# Side-chain swaps in a nanobody against a YybH family protein

The target is a YybH family protein from Saccharopolyspora erythraea.

Target sequence: MAQQADDTAQVRELVESWARAVRDRDLDGILAHHSPDLVFYDVPEPGRFRGLDAYRRSWGEEFFPWFGDSGLFELDELEVTAGPETAFCHCVVRCAGSGPDADPAEQLDVRLTMGLARRGGQWSVVHEHHSVAAD

Starting nanobody, numbered sequentially along the chain: QVQLVESGGRLVQTGGSLRLSCAASGDTFGIYRMGWFRQAPGKEREFVAAINLLVPFKYYADSVAGRFTISRDNAKNTVALQMNSLKPEDTAIYYCAAEKATPDDGLEEYWGQGTQVTVSS

Structure prediction before any mutation:
């Protein structure tokens, strides 16, 4: 009971810290708690991607040009379920870009799911799934 | 099989405008990005513009940024390229291209037959 609440709070803080790093365009902060074995799915390009090099490129080359210096990136309804060695979470991320080709009135609601594992006593994201609803 | 059909290419004067359209038909499920390439005589095909169909991301070659606008027509998997302030160096065959996701996490590329744009001085 108390251990599960502590694990849940740790995972919640990890995800919120990740979102702050995105808002700050801090690539090192975005990657800080992600496993080198990360597997992820993203919206701009379908397919299964692996590892931190691909993850860094998805932020720096795909997202940040659209996001700009003052984009919106906010977590709604973050829910965390944690056991002693594994956890998952899900939320909706409200995004809006401020880059030269972005229309700030065109907000994007991204469904986010993360899978986490405890590695060396610390939580690490091992899976990340971003999706948008079909029209 | 996906078929891409371009339309709108013609002769225009320098400084003029032109709108190209591309429609995808056939097995279009999974198309996530569409765009335009061009090829001038004796040159390699070069990227012009692309639009993602799932997120509001658009991409432009430096040579056309600010003059060309890619947009999605709400008609089924149709994109348009509005070309303004045309220059003779924009003369080329313009090809529509589409990228499609397959169920095995693969990607397929499809190309149209091209439409000629000629910009006279």

All structures and binding changes described here are computed predictions, not experimental observations.

## 1. Mutant Y32R

Y32R is predicted to weaken binding, so the starting design remains the parent sequence. In the binder's CDR1 loop, Tyr32 rests against target Glu45 and Pro46, whereas the arginine mutant has no reliable pose. Despite the nearby negative charge, this spot appears to suit a flat ring better than a flexible cation.

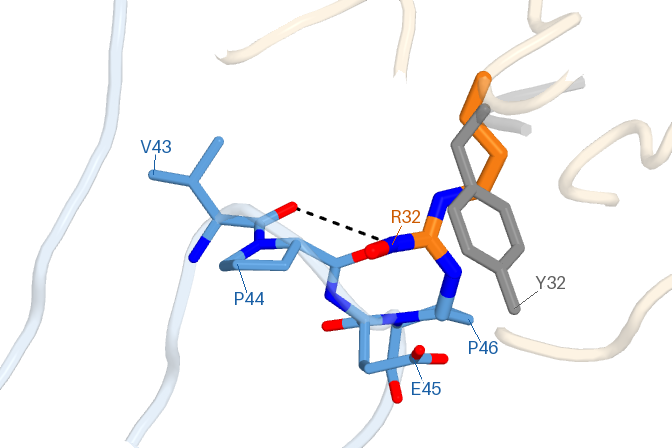
Y32R beside target Val43, Pro44, Glu45 and Pro46, with the old side chain gray, the new one orange and target residues blue. Here and below, any dashes link polar atoms that lie close in one sampled model; only those that persist from model to model count as bonds in the text.

## 2. Mutant Y32K, F57L, A101S

With Y32K, F57L and A101S, the modelled interface deteriorates sharply. In the parent sequence, Tyr32 and CDR3 residue Ala101 both meet target Pro46, while Phe57 in CDR2 lies against target Pro44, Glu62, Phe63 and Trp66. The mutant cannot be placed with confidence. Losing aromatic surface in both patches is a plausible cause, but the swaps cannot be judged separately.

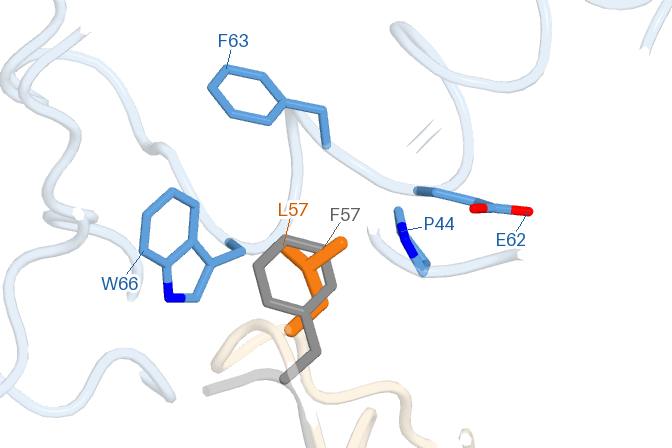
F57L with target Pro44, Glu62, Phe63 and Trp66.

## 3. Mutant Y32F, L54I

Y32F and L54I together are predicted to strengthen binding, and this mutant becomes the parent sequence. Binder Phe32 keeps the packing against target Glu45 and Pro46, suggesting that the tyrosine hydroxyl is dispensable. Ile54 in CDR2 touches target Val43, as leucine does. The new contact is a salt bridge from binder Arg33 to target Glu45, which may contribute to the gain but cannot be traced to either swap.

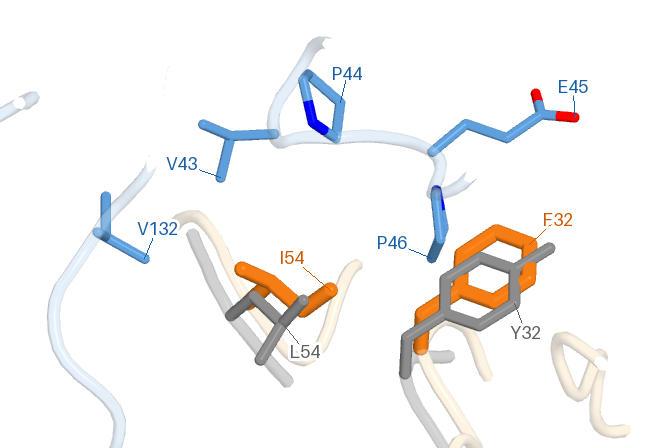
Y32F and L54I with target Val43, Pro44, Glu45, Pro46 and Val132.

## 4. Mutant V55P, Y59W

The modelled interface deteriorates with V55P and Y59W, and the pair is dropped. Binder Val55 contacts target Val43, Pro44 and Leu108; proline here meets Trp66 and Leu108 instead. Binder Tyr59 hydrogen-bonds to target Glu62, but tryptophan finds no stable partner.

Binder Asn52 also loses its hydrogen bond to the target Pro44 backbone, and binder Ile54 and Phe57 release target Val43 and Pro44, respectively. CDR2 seems less well seated, and new packing by binder Phe32 and Leu107 apparently does not compensate.

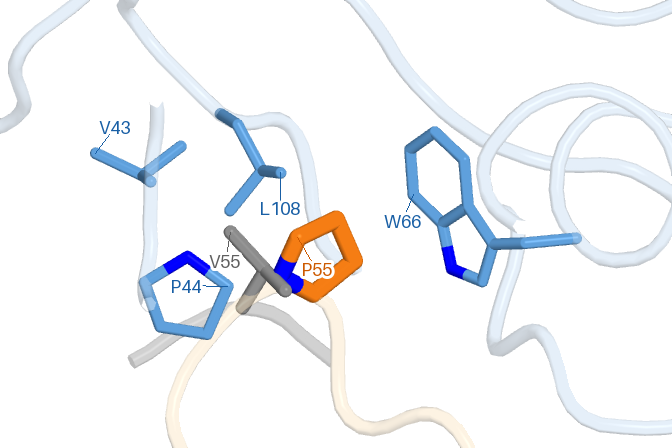
V55P among target Val43, Pro44, Trp66 and Leu108.

## 5. Mutant N52S, V55P, F57M

N52S, V55P and F57M improve the modelled interface, and all three enter the parent sequence. Binder Ser52 stays against target Pro44 without asparagine's hydrogen bond. Pro55 now retains valine's target partners, Val43, Pro44 and Leu108, and adds Val132. Binder Met57 keeps target Pro44 and Trp66, exchanging Glu62 and Phe63 for Leu108.

Elsewhere, binder Tyr59 gains packing on target Trp66, and the binder's Gly66 backbone bonds to target Asp101, although binder Arg33 loses its salt bridge and Ile54 and Pro56 lose some packing. Since V55P also occurs in mutant 4, its fit probably depends on its neighbors; a smaller serine and a flexible methionine may let it settle into the nonpolar patch.

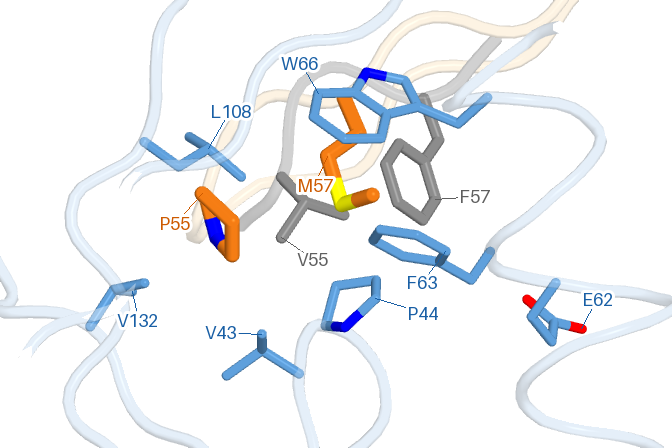
V55P and F57M with target Val43, Pro44, Glu62, Phe63, Trp66, Leu108 and Val132.

## 6. Mutant S52R, I54V, D105I

Predicted binding is far weaker with S52R, I54V and D105I, and no dependable pose emerges. In the parent sequence, Ile54 only grazes the target around Val43 and Val132, as Asp105 does at target Gly47 and Arg48. Binder Ser52 sits directly against target Pro44, so arginine may crowd that spot, although the other swaps could contribute.

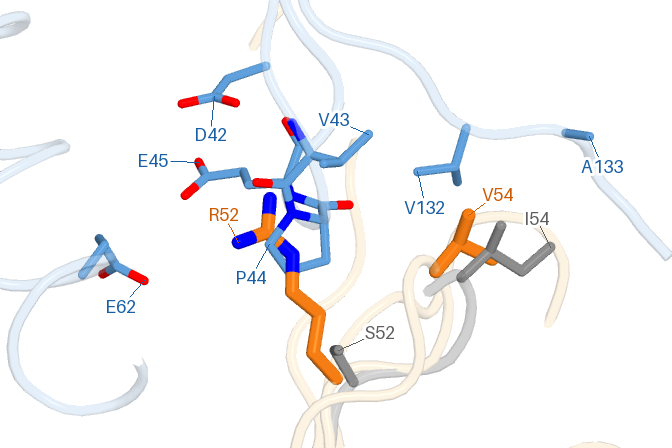
I54V and S52R laid onto the earlier design's pose, near target Val43, Pro44, Glu45, Glu62 and Val132.

## 7. Mutant Y59W

Y59W alone is predicted to strengthen binding and joins the parent sequence. Where binder Tyr59 leans on target Trp66, tryptophan covers Pro44, Pro65 and Trp66 and hydrogen-bonds to the target's Glu62 backbone. The indole offers a broader nonpolar face and an NH donor, which likely explains the gain. The same residue makes no lasting contact in mutant 4, so its benefit appears to depend on the surrounding CDR2 residues.

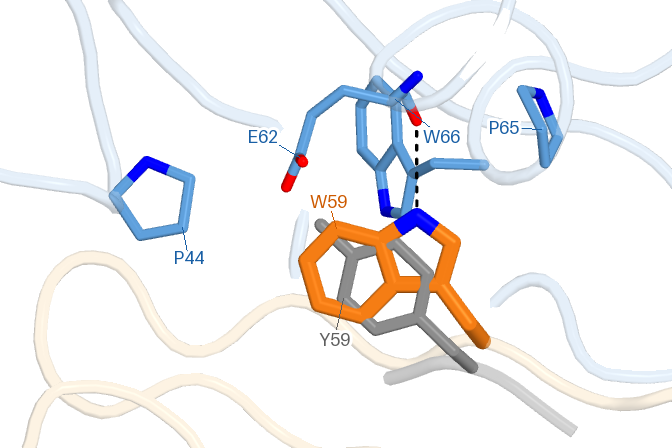
Y59W with target Pro44, Glu62, Pro65 and Trp66.

## 8. Mutant S52T, M57F, D105N

S52T, M57F and D105N cause a large deterioration of the modelled interface. Binder Thr52 still meets target Pro44, while Phe57 trades target Leu108 for Glu62 and Phe63. In the parent sequence, Asp105 now forms a salt bridge with target Arg48, which neutral asparagine merely brushes. The pose moves, separating binder Pro55 from target Val132 and binder Trp59 from target Pro44. Both added bulk and lost charge may matter.

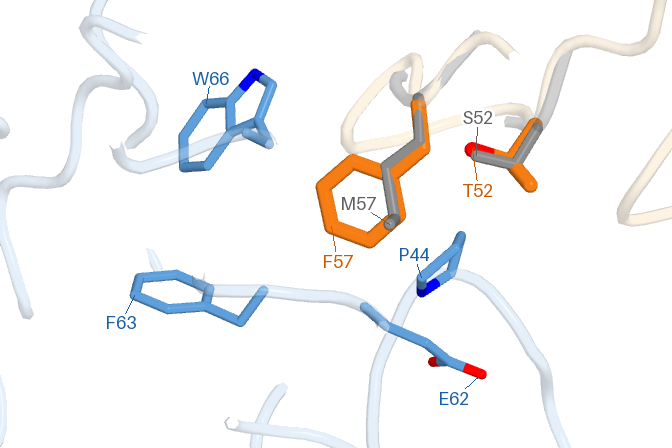
M57F and S52T with target Pro44, Glu62, Phe63 and Trp66, the old binder laid onto the new pose.

## 9. Mutant F32E, P55I

F32E with P55I is predicted to weaken binding greatly. Binder Glu32 keeps contact with target Pro46 but loses Glu45, possibly through repulsion between like charges. Binder Ile55 has the same partners as proline, yet the nanobody shifts. Despite new contacts, including a salt bridge from its Arg33 to target Glu45, its Ser52, Met57 and Trp59 lose target Pro44, Leu108 and Pro65, respectively.

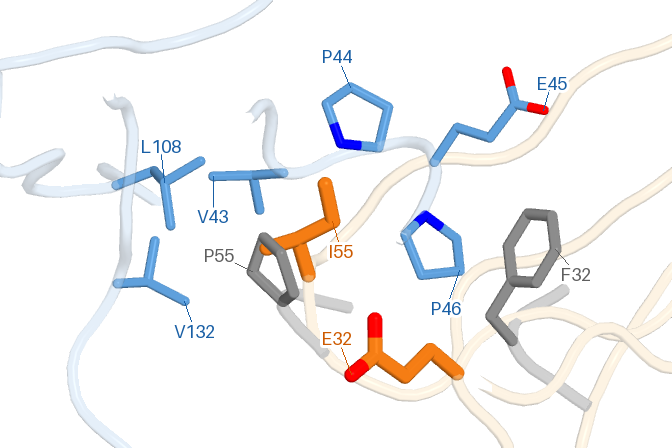
P55I and F32E with target Val43, Pro44, Glu45, Pro46, Leu108 and Val132.

## 10. Mutant R33K, M57E

The modelled interface deteriorates severely with R33K and M57E, leaving no trustworthy pose. In the parent sequence, Arg33 pairs with target Glu62 and Met57 lies among target Pro44, Trp66 and Leu108. Lysine preserves the positive charge, whereas glutamate brings a carboxylate into nonpolar surroundings. The latter looks chemically more costly, but its effect is not isolated.

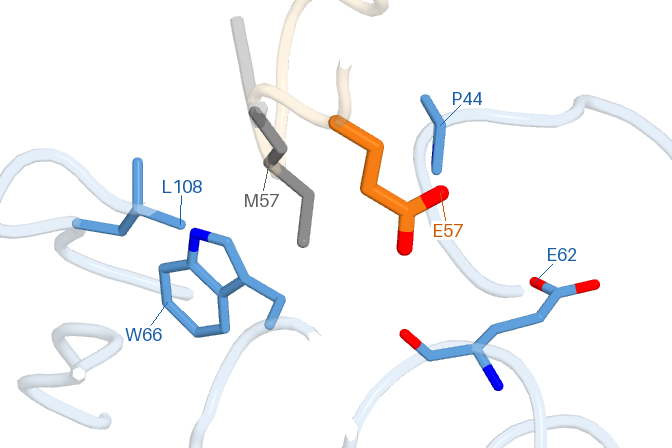
M57E with target Pro44, Glu62, Trp66 and Leu108.

## 11. Mutant R33K, P55T

Combining R33K with P55T is predicted to weaken binding substantially. Binder Lys33 maintains the salt bridge to target Glu62, but Thr55 retains only Leu108 among proline's target partners. Binder Ser52, Met57 and Trp59 each lose a contact, while Pro56 and Met57 pick up others. A partly polar threonine may reproduce neither proline's nonpolar surface nor its restraint on the loop.

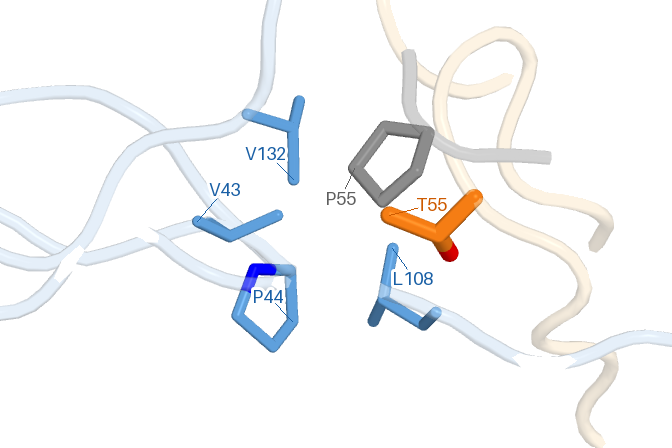
P55T with target Val43, Pro44, Leu108 and Val132.

## 12. Mutant F32Y, W59I, D105Y

With F32Y, W59I and D105Y, the modelled interface deteriorates markedly. Binder Tyr32 packs as phenylalanine does. Ile59 still reaches target Pro65 and Trp66, but loses Pro44 and has no side-chain donor for the target's Glu62 backbone. Binder Tyr105 rests on target Gly47, replacing the salt bridge to Arg48. The contacts point toward the latter two swaps without distinguishing between them.

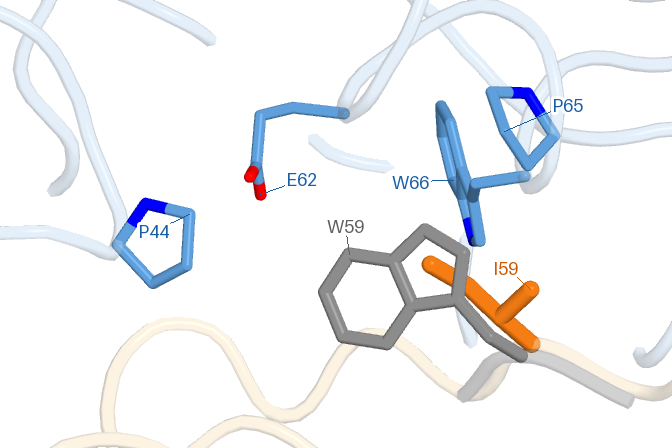
W59I with target Pro44, Glu62, Pro65 and Trp66.

## 13. Mutant F32S, S52G, P55S

F32S, S52G and P55S give much weaker predicted binding, and the nanobody's placement becomes uncertain. Each swap trims a side chain that packs against the target: Phe32 on target Glu45 and Pro46, Ser52 on target Pro44, and Pro55 on the target patch around Val43. Reduced contact surface and a looser CDR2 are both plausible causes.

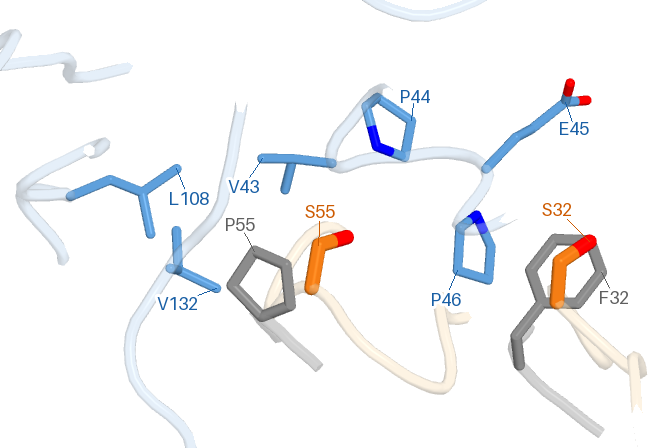
P55S and F32S with target Val43, Pro44, Glu45, Pro46, Leu108 and Val132.

## 14. Mutant M57F

M57F by itself is predicted to weaken binding sharply. As in mutant 8, the ring engages target Glu62 and Phe63 instead of Leu108, and the pose changes. Binder Pro55 loses target Val132, binder Trp59 loses target Pro44, and binder Arg33 switches from target Glu62 to Glu45.

This swap could therefore account for much of mutant 8's decline. Phenylalanine is accommodated in the starting design, but the remodelled loop seems to need methionine's slimmer, more flexible chain.

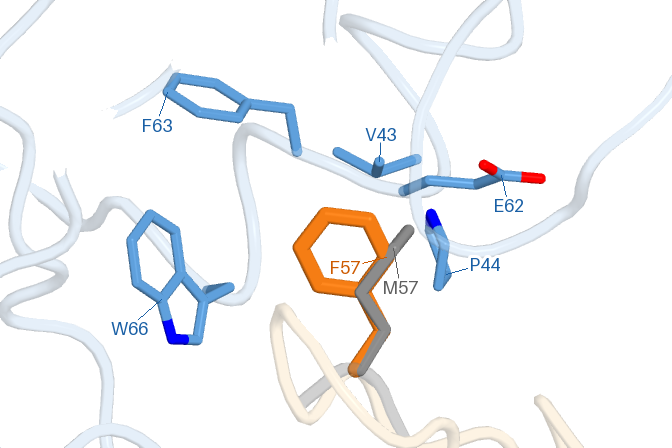
M57F with target Val43, Pro44, Glu62, Phe63 and Trp66, the old binder laid onto the new pose.

## 15. Mutant F32Y, P55A, D105Q

The modelled interface deteriorates greatly with F32Y, P55A and D105Q. Binder Tyr32 preserves the ring contacts, but Ala55 only skims target Val43, Leu108 and Val132. Binder Gln105 touches target Arg48 without aspartate's charge pairing. Binder Ser52 and Ala101 also lose target Pro44 and Pro46, respectively. Poorer packing and the missing salt bridge may both contribute.

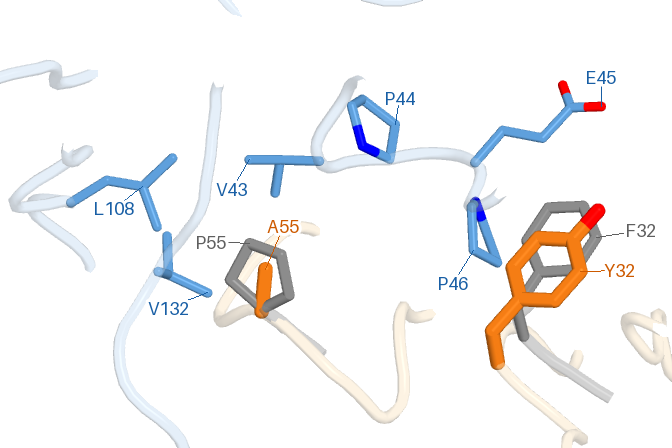
P55A and F32Y with target Val43, Pro44, Glu45, Pro46, Leu108 and Val132.

## What the predictions favor

Mutant 7 is the best design overall, carrying Y32F, N52S, L54I, V55P, F57M and Y59W. Its interface is modelled with confidence, and its predicted binding is far stronger than that of the starting nanobody.

Final sequence: QVQLVESGGRLVQTGGSLRLSCAASGDTFGIFRMGWFRQAPGKEREFVAAISLIPPMKWYADSVAGRFTISRDNAKNTVALQMNSLKPEDTAIYYCAAEKATPDDGLEEYWGQGTQVTVSS

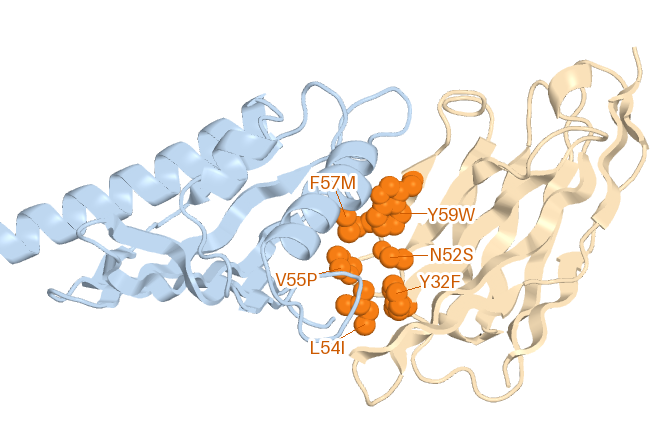
The whole final complex, with the target pale blue, the binder pale orange and side chains that differ from the start as orange spheres.

The predictions favor a CDR2 that fits closely around target Pro44 and its nonpolar neighbors. On the binder, this means a small serine at 52, proline at 55 against target Val43, Leu108 and Val132, and flexible methionine at 57 against target Trp66 and Leu108. Binder Trp59 adds a broad ring and a hydrogen bond to the target backbone. Single swaps support Met57 and Trp59, while Ser52 and Pro55 are supported only in combination.

Around this core, the favored binder places an aromatic ring at 32 against target Glu45 and Pro46, with its Ala101 also on that proline. Binder Arg33, Lys58 and Asp105 pair with the opposite charges of target Glu62, Glu106 and Arg48, and framework residues Tyr60 and Gly66 contact target Asp101.

The predictions argue against arginine at binder position 32 and against phenylalanine at 57 in the remodelled loop. Less directly, they disfavor other charges at 32 or 57, bulk at 52, replacement of Pro55 or Trp59, and loss of the negative charge at 105. The CDR2 residues are best treated as a set, since proline and tryptophan make their favored contacts here only alongside Ser52 and Met57.